Engineer: The target is a YlxP-like protein from Clostridiaceae: MVIAFGVFHLKLHEAHSLKEKRSVTQSLIHRIRNKFNASCSEVGLNDVIGDIEIGVCVVNSSKVVAEKQAAQIGEFIYNHAQAELIEERVELIYV

The starting design is an 81-residue minibinder: MSDEELFERFIRVLVDDEEALEDFIKQIKEIGSSRVLWKILGFLSEAQDELSEDDPRYKRLQKSMKEIRELAEELEEEEEQ

Structure prediction before any mutation:
């Protein structure tokens, strides 16, 4: 079994409050959960207005499928997040 | 940081995020591997040990752990056939 665990760091340039930042973050998390068979949560920088750090976990028996889904999630974030994706790290965990 | 350490940090995040935990458990159950289920149960058990029994998160973890344990035992019985 393979777990693709991705951490995505986004810069939110126009948010002026934690409430506004959290609204953008939750919208993104819910869209990822709805579009992909993935587990997704904010994993850091929770109280930092201008930054979002999201963790995404995709579990599959196939390495190729897990990597492809992780890449598709990264592409979705890049194209559809209301924030700038500035760093992406994907790790494979063999269980 | 090892891959296992990174995954353990994600498991701790699931303690606070019920929807993410439910999604994770669904994925793990769909894999259908008793070995994987027992390993995941171990990680969840460690996370649960850090919580008091009065914590709502304790009971949520206990529910997920029960689901995993029951499936792992069922799969092992089928393998013994």

What does the site look like?

Analyst: It is mostly a β-sheet face, where hydrophobic target residues such as I3, F5, V59 and I93 lie alongside polar ones such as S39 and E91. The starting design has no reliable pose on it. Every structure and binding outcome here comes from computation rather than experiment.

Engineer: The first trial is V13→A + F24→Y, in binder helices 1 and 2, with no established contacts. Is it a tighter or looser binder than the parent sequence, our best so far?

Analyst: Looser, by prediction, so the parent sequence stays. The variant also lacks a reliable pose, so contacts cannot explain why.

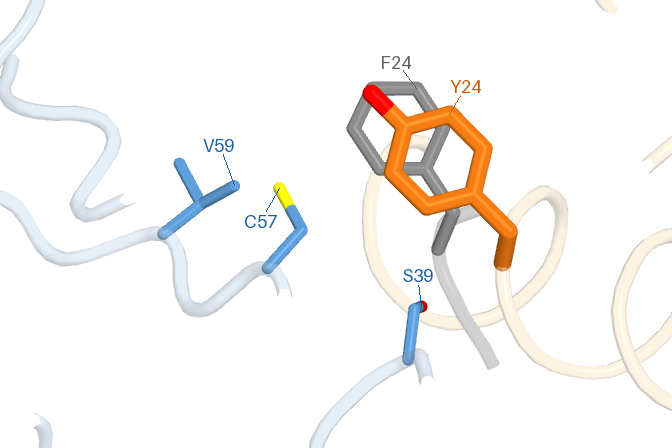
F24→Y near target S39, C57 and V59, with the old side chain gray, the new one orange and target residues blue. Only one of the repeated predictions is pictured each time, with dashes for its possible hydrogen bonds; the description keeps to bonds found in a majority of the models.

Engineer: E19→Q changes helix 2, again with no known contacts. Is binding up, down or flat?

Analyst: Up in the prediction, and this becomes the parent sequence. A defined pose appears, with Q19 against target R33. Removing a negative charge may favor this arrangement, but the contact doesn't explain why, since glutamate would ordinarily suit arginine.

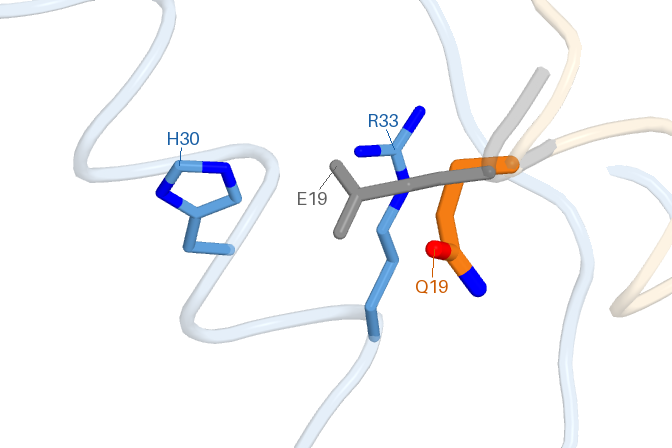
E19→Q near target H30 and R33.

Engineer: In helix 3, R35 hydrogen-bonds to the backbone of target V95, and K39 grazes that valine. Should I expect R35→F + K39→I to boost binding?

Analyst: No, expect a decline, and neither is kept. The pose becomes uncertain. Losing the hydrogen bond or the two positive charges could be responsible.

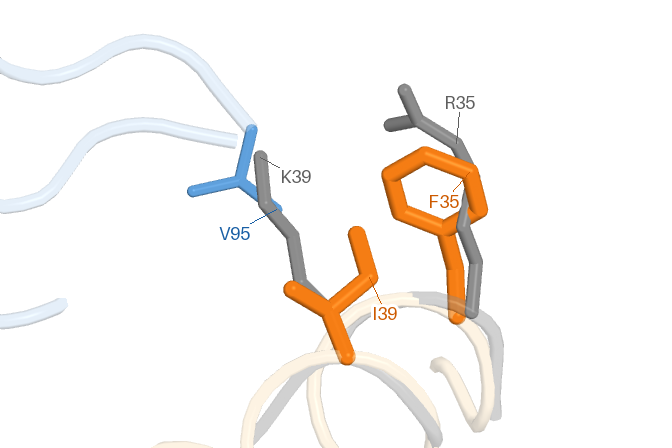
R35→F + K39→I, overlaid on the parent's pose, near target V95.

Engineer: Loop residue D17 forms a salt bridge with target R33 and a hydrogen bond with S41. In helix 2, Q27 touches target N37, A38 and V59 and bonds to the backbone of C57 and V59. Is D17→Q + Q27→I tighter or looser?

Analyst: Far looser, as modelled, so the parent sequence stands. No reliable pose remains. Isoleucine cannot make glutamine's side-chain hydrogen bonds, a plausible cause, though the charge at binder position 17 goes too.

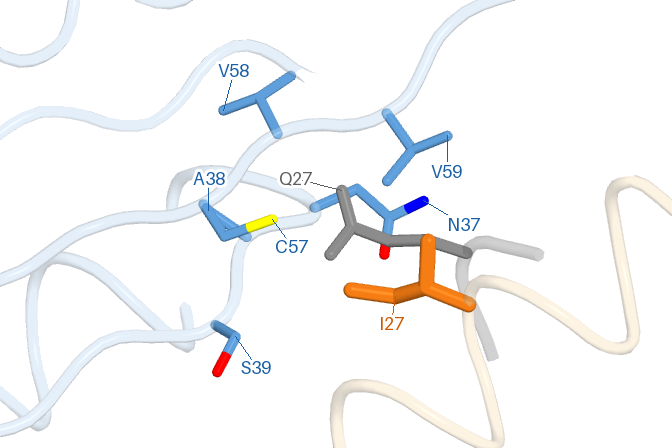
Q27→I near target N37, S39, C57 and V59.

Engineer: R9 in helix 1 bonds to the backbone of target V43 and pairs with target E53. E30 in helix 2 hydrogen-bonds to target N37. Up, down or flat after R9→N + E30→Y?

Analyst: Predicted binding is sharply down, and both are dropped. The binder no longer settles in a clear position. Asparagine lacks arginine's reach and charge, and tyrosine may fit poorly beside target N37; either could matter.

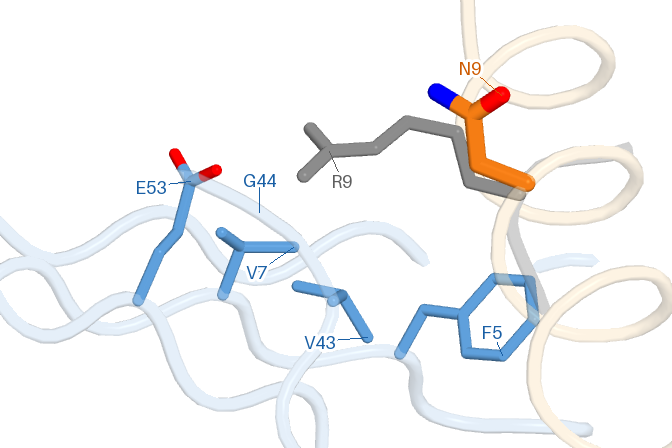
R9→N near target V43, G44 and E53.

Engineer: L6 in helix 1 rests against target F5 and E91, and V36 in helix 3 against target M1 and V95. Should L6→K + V36→L boost binding?

Analyst: Yes, a boost is predicted, and both carry forward. K6 forms a salt bridge with target E91 and touches I93, while L36 meets target V95. Binder R9 loses its backbone bond, but binder D3 no longer sits near the like-charged target E91. Better charge matching probably helps, although L36 may contribute.

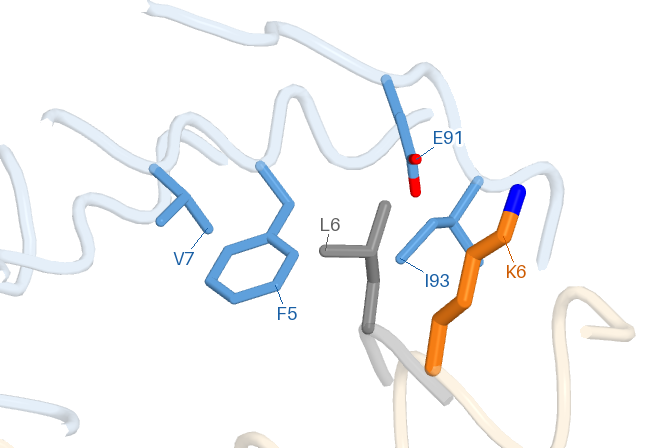
L6→K near target F5, E91 and I93.

Engineer: E30 still bonds to target N37, and R35 to the backbone of target V95. Is E30→T + R35→L tighter or looser?

Analyst: The prediction is looser, so neither stays. Both positions lose steady contact with the target. Binder F7 gains contact with target I93, apparently too little to offset two missing hydrogen bonds.

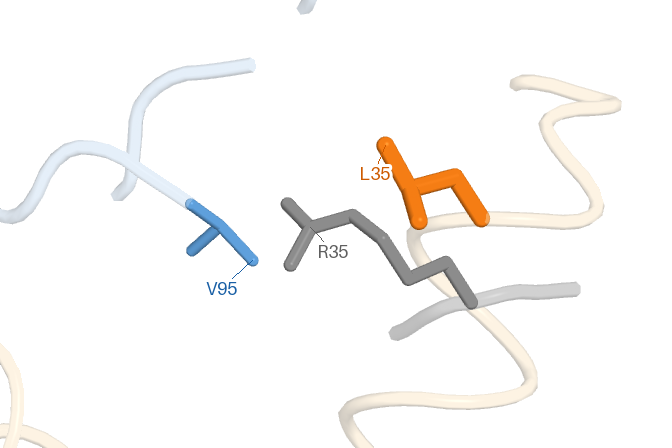
R35→L near target V95.

Engineer: V13 touches only target V43, and binder F43 in helix 3 has no lasting contact. Up, down or flat after V13→F + F43→Y?

Analyst: Computed binding is up, and both join the parent sequence. F13 spreads across target F5, S39, C40, V43, G55 and C57, while Y43 makes no steady contact. The larger ring at 13 probably fills space that valine leaves empty, though it isn't tested alone and neighboring contacts also shift.

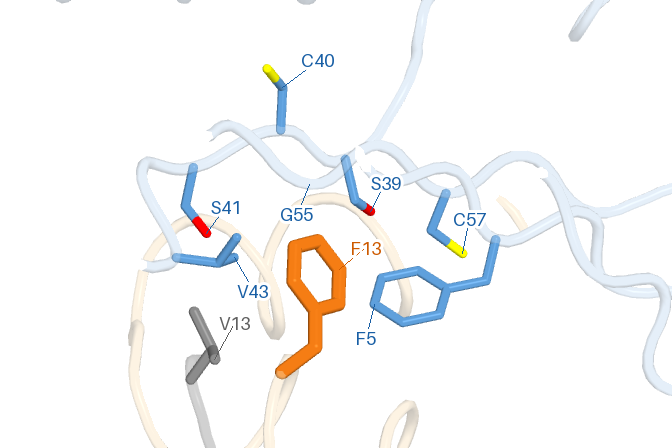
V13→F near target F5, S39, C40, V43, G55 and C57.

Engineer: I31 in helix 2 lies against target M1 and V59. Should I expect a boost from I31→F?

Analyst: No, expect a decline, so isoleucine stays. F31 keeps both contacts and adds target N60, so lost contact is no explanation. The rigid ring may simply fit this spot less well.

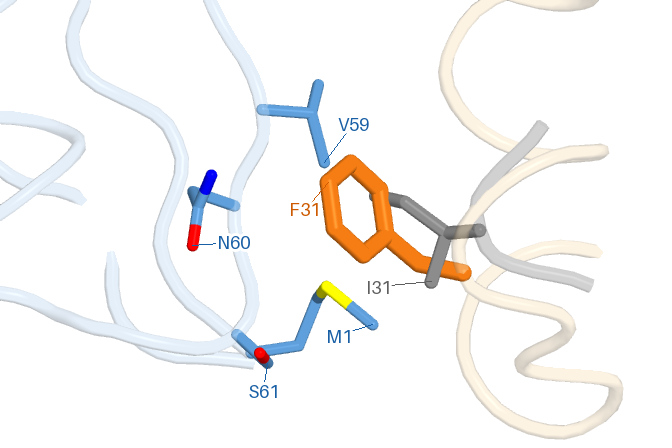
I31→F near target M1, V59, N60 and S61.

Engineer: F10 in helix 1 touches target I3, F5, C57 and I93, while R35 now has no steady partner. Is F10→L + R35→K tighter or looser?

Analyst: Tighter, as predicted for the pair, and both are kept. L10 retains those contacts except target F5, K35 has no steady partner either, and binder Q27 regains contact with target N37. Leucine may sit more comfortably beside the enlarged binder residue 13, but the two replacements cannot be separated.

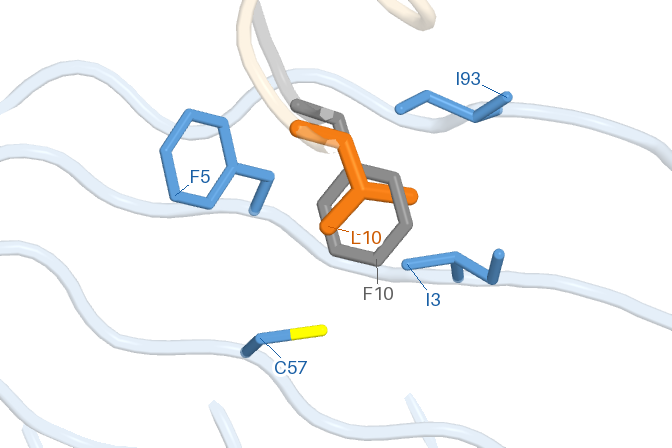
F10→L near target I3, F5, C57 and I93.

Engineer: K6 pairs with target E91, touches I93 and now bonds to the backbone of L92. I28 in helix 2 just brushes target V59. Up, down or flat after K6→H + I28→F?

Analyst: Far down in the prediction, so the parent sequence holds. H6 hydrogen-bonds to target E91, but the salt bridge and backbone bond disappear, as suits a shorter, mostly neutral side chain. F28 presses on target V59, and binder I31 loses target N60, so crowding may add to the cost.

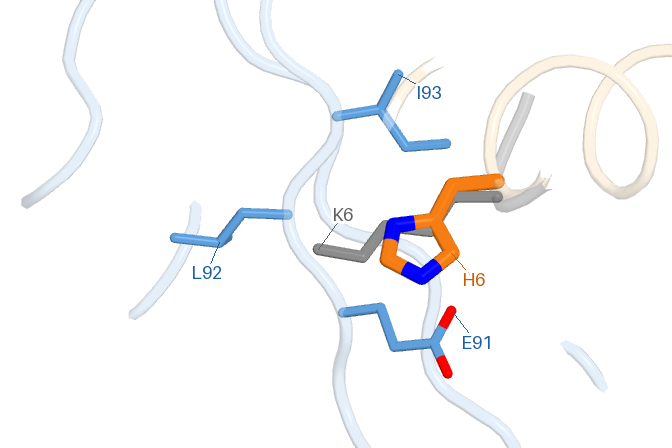
K6→H near target E91, L92 and I93.

Engineer: F7 in helix 1 touches target V95, and D49 in helix 3 has no stable contact. Should F7→Y + D49→E boost binding?

Analyst: Yes, a boost is expected, and both carry forward. Y7 lies against target I93, binder S33 gains contact with target M1, and E49 stays unengaged. A subtly better seating is possible, but the contacts offer no clear cause.

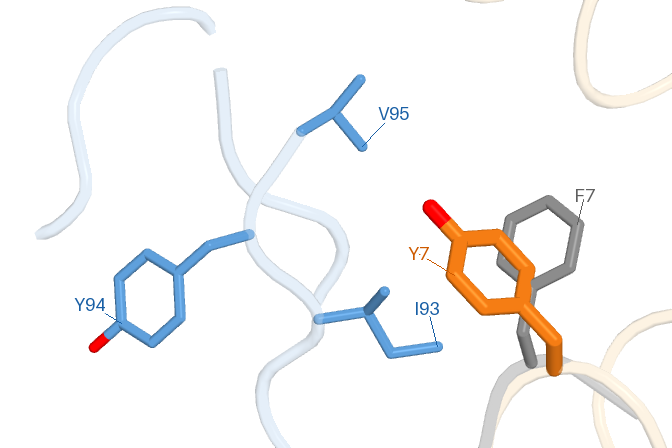
F7→Y near target I93, Y94 and V95.

Engineer: In helix 2, A20 and F24 both hydrogen-bond through their backbones to target S39, and F24 also touches target I3, C57 and V59. Is A20→E + F24→Y tighter or looser?

Analyst: Much looser, by prediction, and both are discarded. The pose becomes unreliable. A larger, charged residue may not fit so near the sheet, and tyrosine's hydroxyl may suit the hydrophobic patch poorly. F24→Y appears in two losing variants, though never alone.

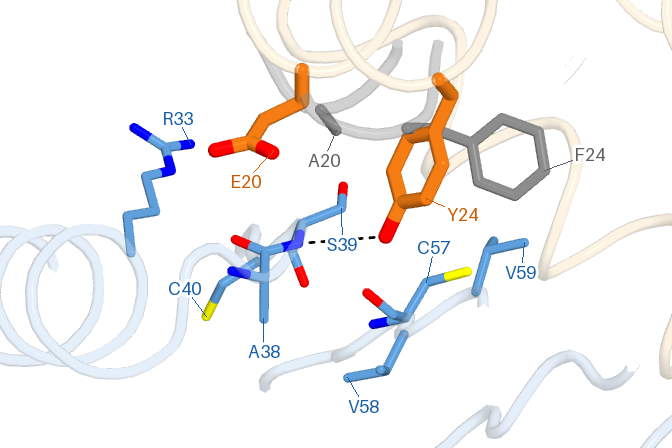
A20→E + F24→Y near target R33, S39, C57 and V59.

Engineer: D17 pairs with target R33 and touches S41, while I31 meets target M1, V59 and N60. Up, down or flat after D17→S + I31→V?

Analyst: About flat, as computed, so the parent sequence stays. S17 only skims target S41, and V31 loses target V59. Binder D23 takes over the salt bridge to target R33, which may cushion the losses.

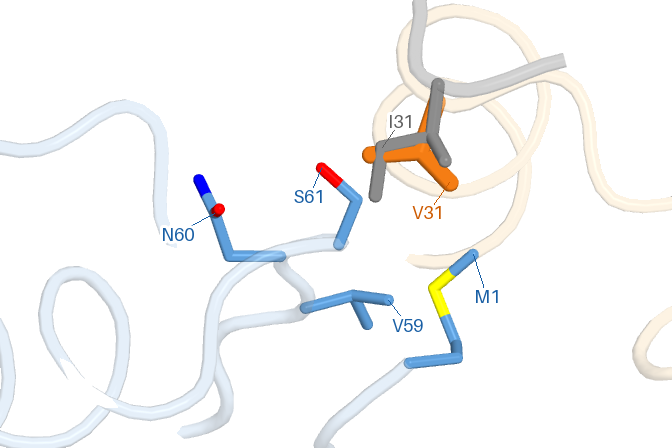
I31→V near target M1, V59, N60 and S61.

Engineer: I28 lightly touches target V59, and E30 bonds to target N37. Should I expect I28→V + E30→Q to boost binding?

Analyst: No, expect essentially no change, and neither is adopted. V28 rests on target V59 and Q30 keeps the hydrogen bond, while binder S33 loses target M1. Position 30 seems to need hydrogen bonding more than charge.

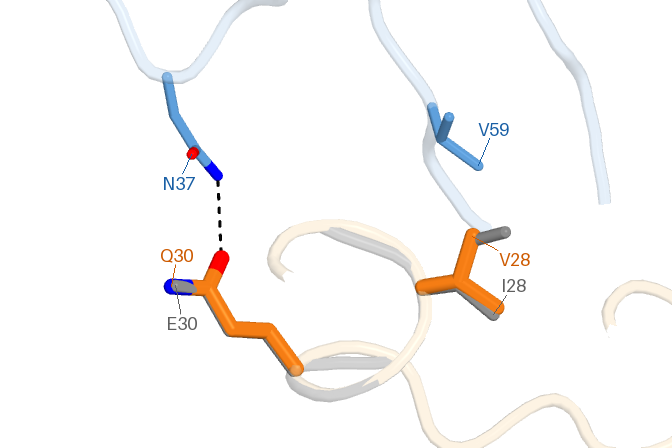
I28→V + E30→Q near target N37 and V59.

Engineer: Neither E50 in helix 3 nor A72 in helix 4 consistently touches the target. Is E50→K + A72→G tighter or looser?

Analyst: Neither; predicted affinity roughly matches the parent sequence, which is retained. The new residues also make no steady contact, probably explaining the indifference.

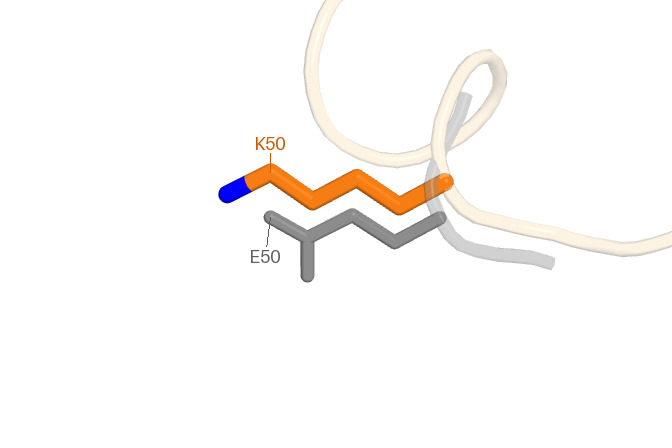
E50→K, with no target residue close enough to draw.

Engineer: Which design is best overall?

Analyst: The one carrying L6→K + F7→Y + F10→L + V13→F + E19→Q + R35→K + V36→L + F43→Y + D49→E. It has a well-defined modelled interface and is predicted to bind far better than the start.

Its sequence is: MSDEEKYERLIRFLVDDEQALEDFIKQIKEIGSSKLLWKILGYLSEAQEELSEDDPRYKRLQKSMKEIRELAEELEEEEEQ

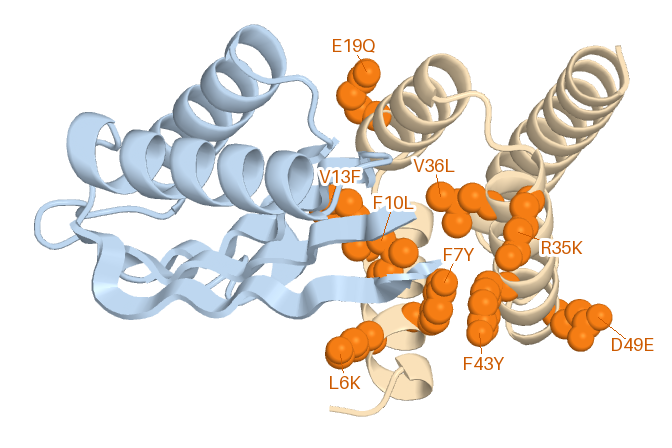
The final complex, with the target pale blue, the binder pale orange and side chains that differ from the start as orange spheres.

Engineer: What does this target want from a binder?

Analyst: The predictions favor well-fitted hydrophobic side chains across its sheet: an aromatic ring at binder position 13, leucine at 10, phenylalanine at 24 and a branched aliphatic residue at 31. Binder Y7 and L36 extend that cover to target I93 and V95.

Around this core, they favor lysine at 6 for target E91, glutamine at 19 beside target R33, and glutamine at 27 to bond with target S39 and the backbone of C57 and V59. Glutamate or glutamine at 30 can reach target N37, and an aspartate at 17 or 23 can pair with target R33.

They argue against phenylalanine at 31. Less certainly, because the replacements come in pairs, they also disfavor histidine at 6, asparagine at 9, glutamate at 20, tyrosine at 24, a bulky ring at 28, threonine or tyrosine at 30, and hydrophobic residues at 27 or 35.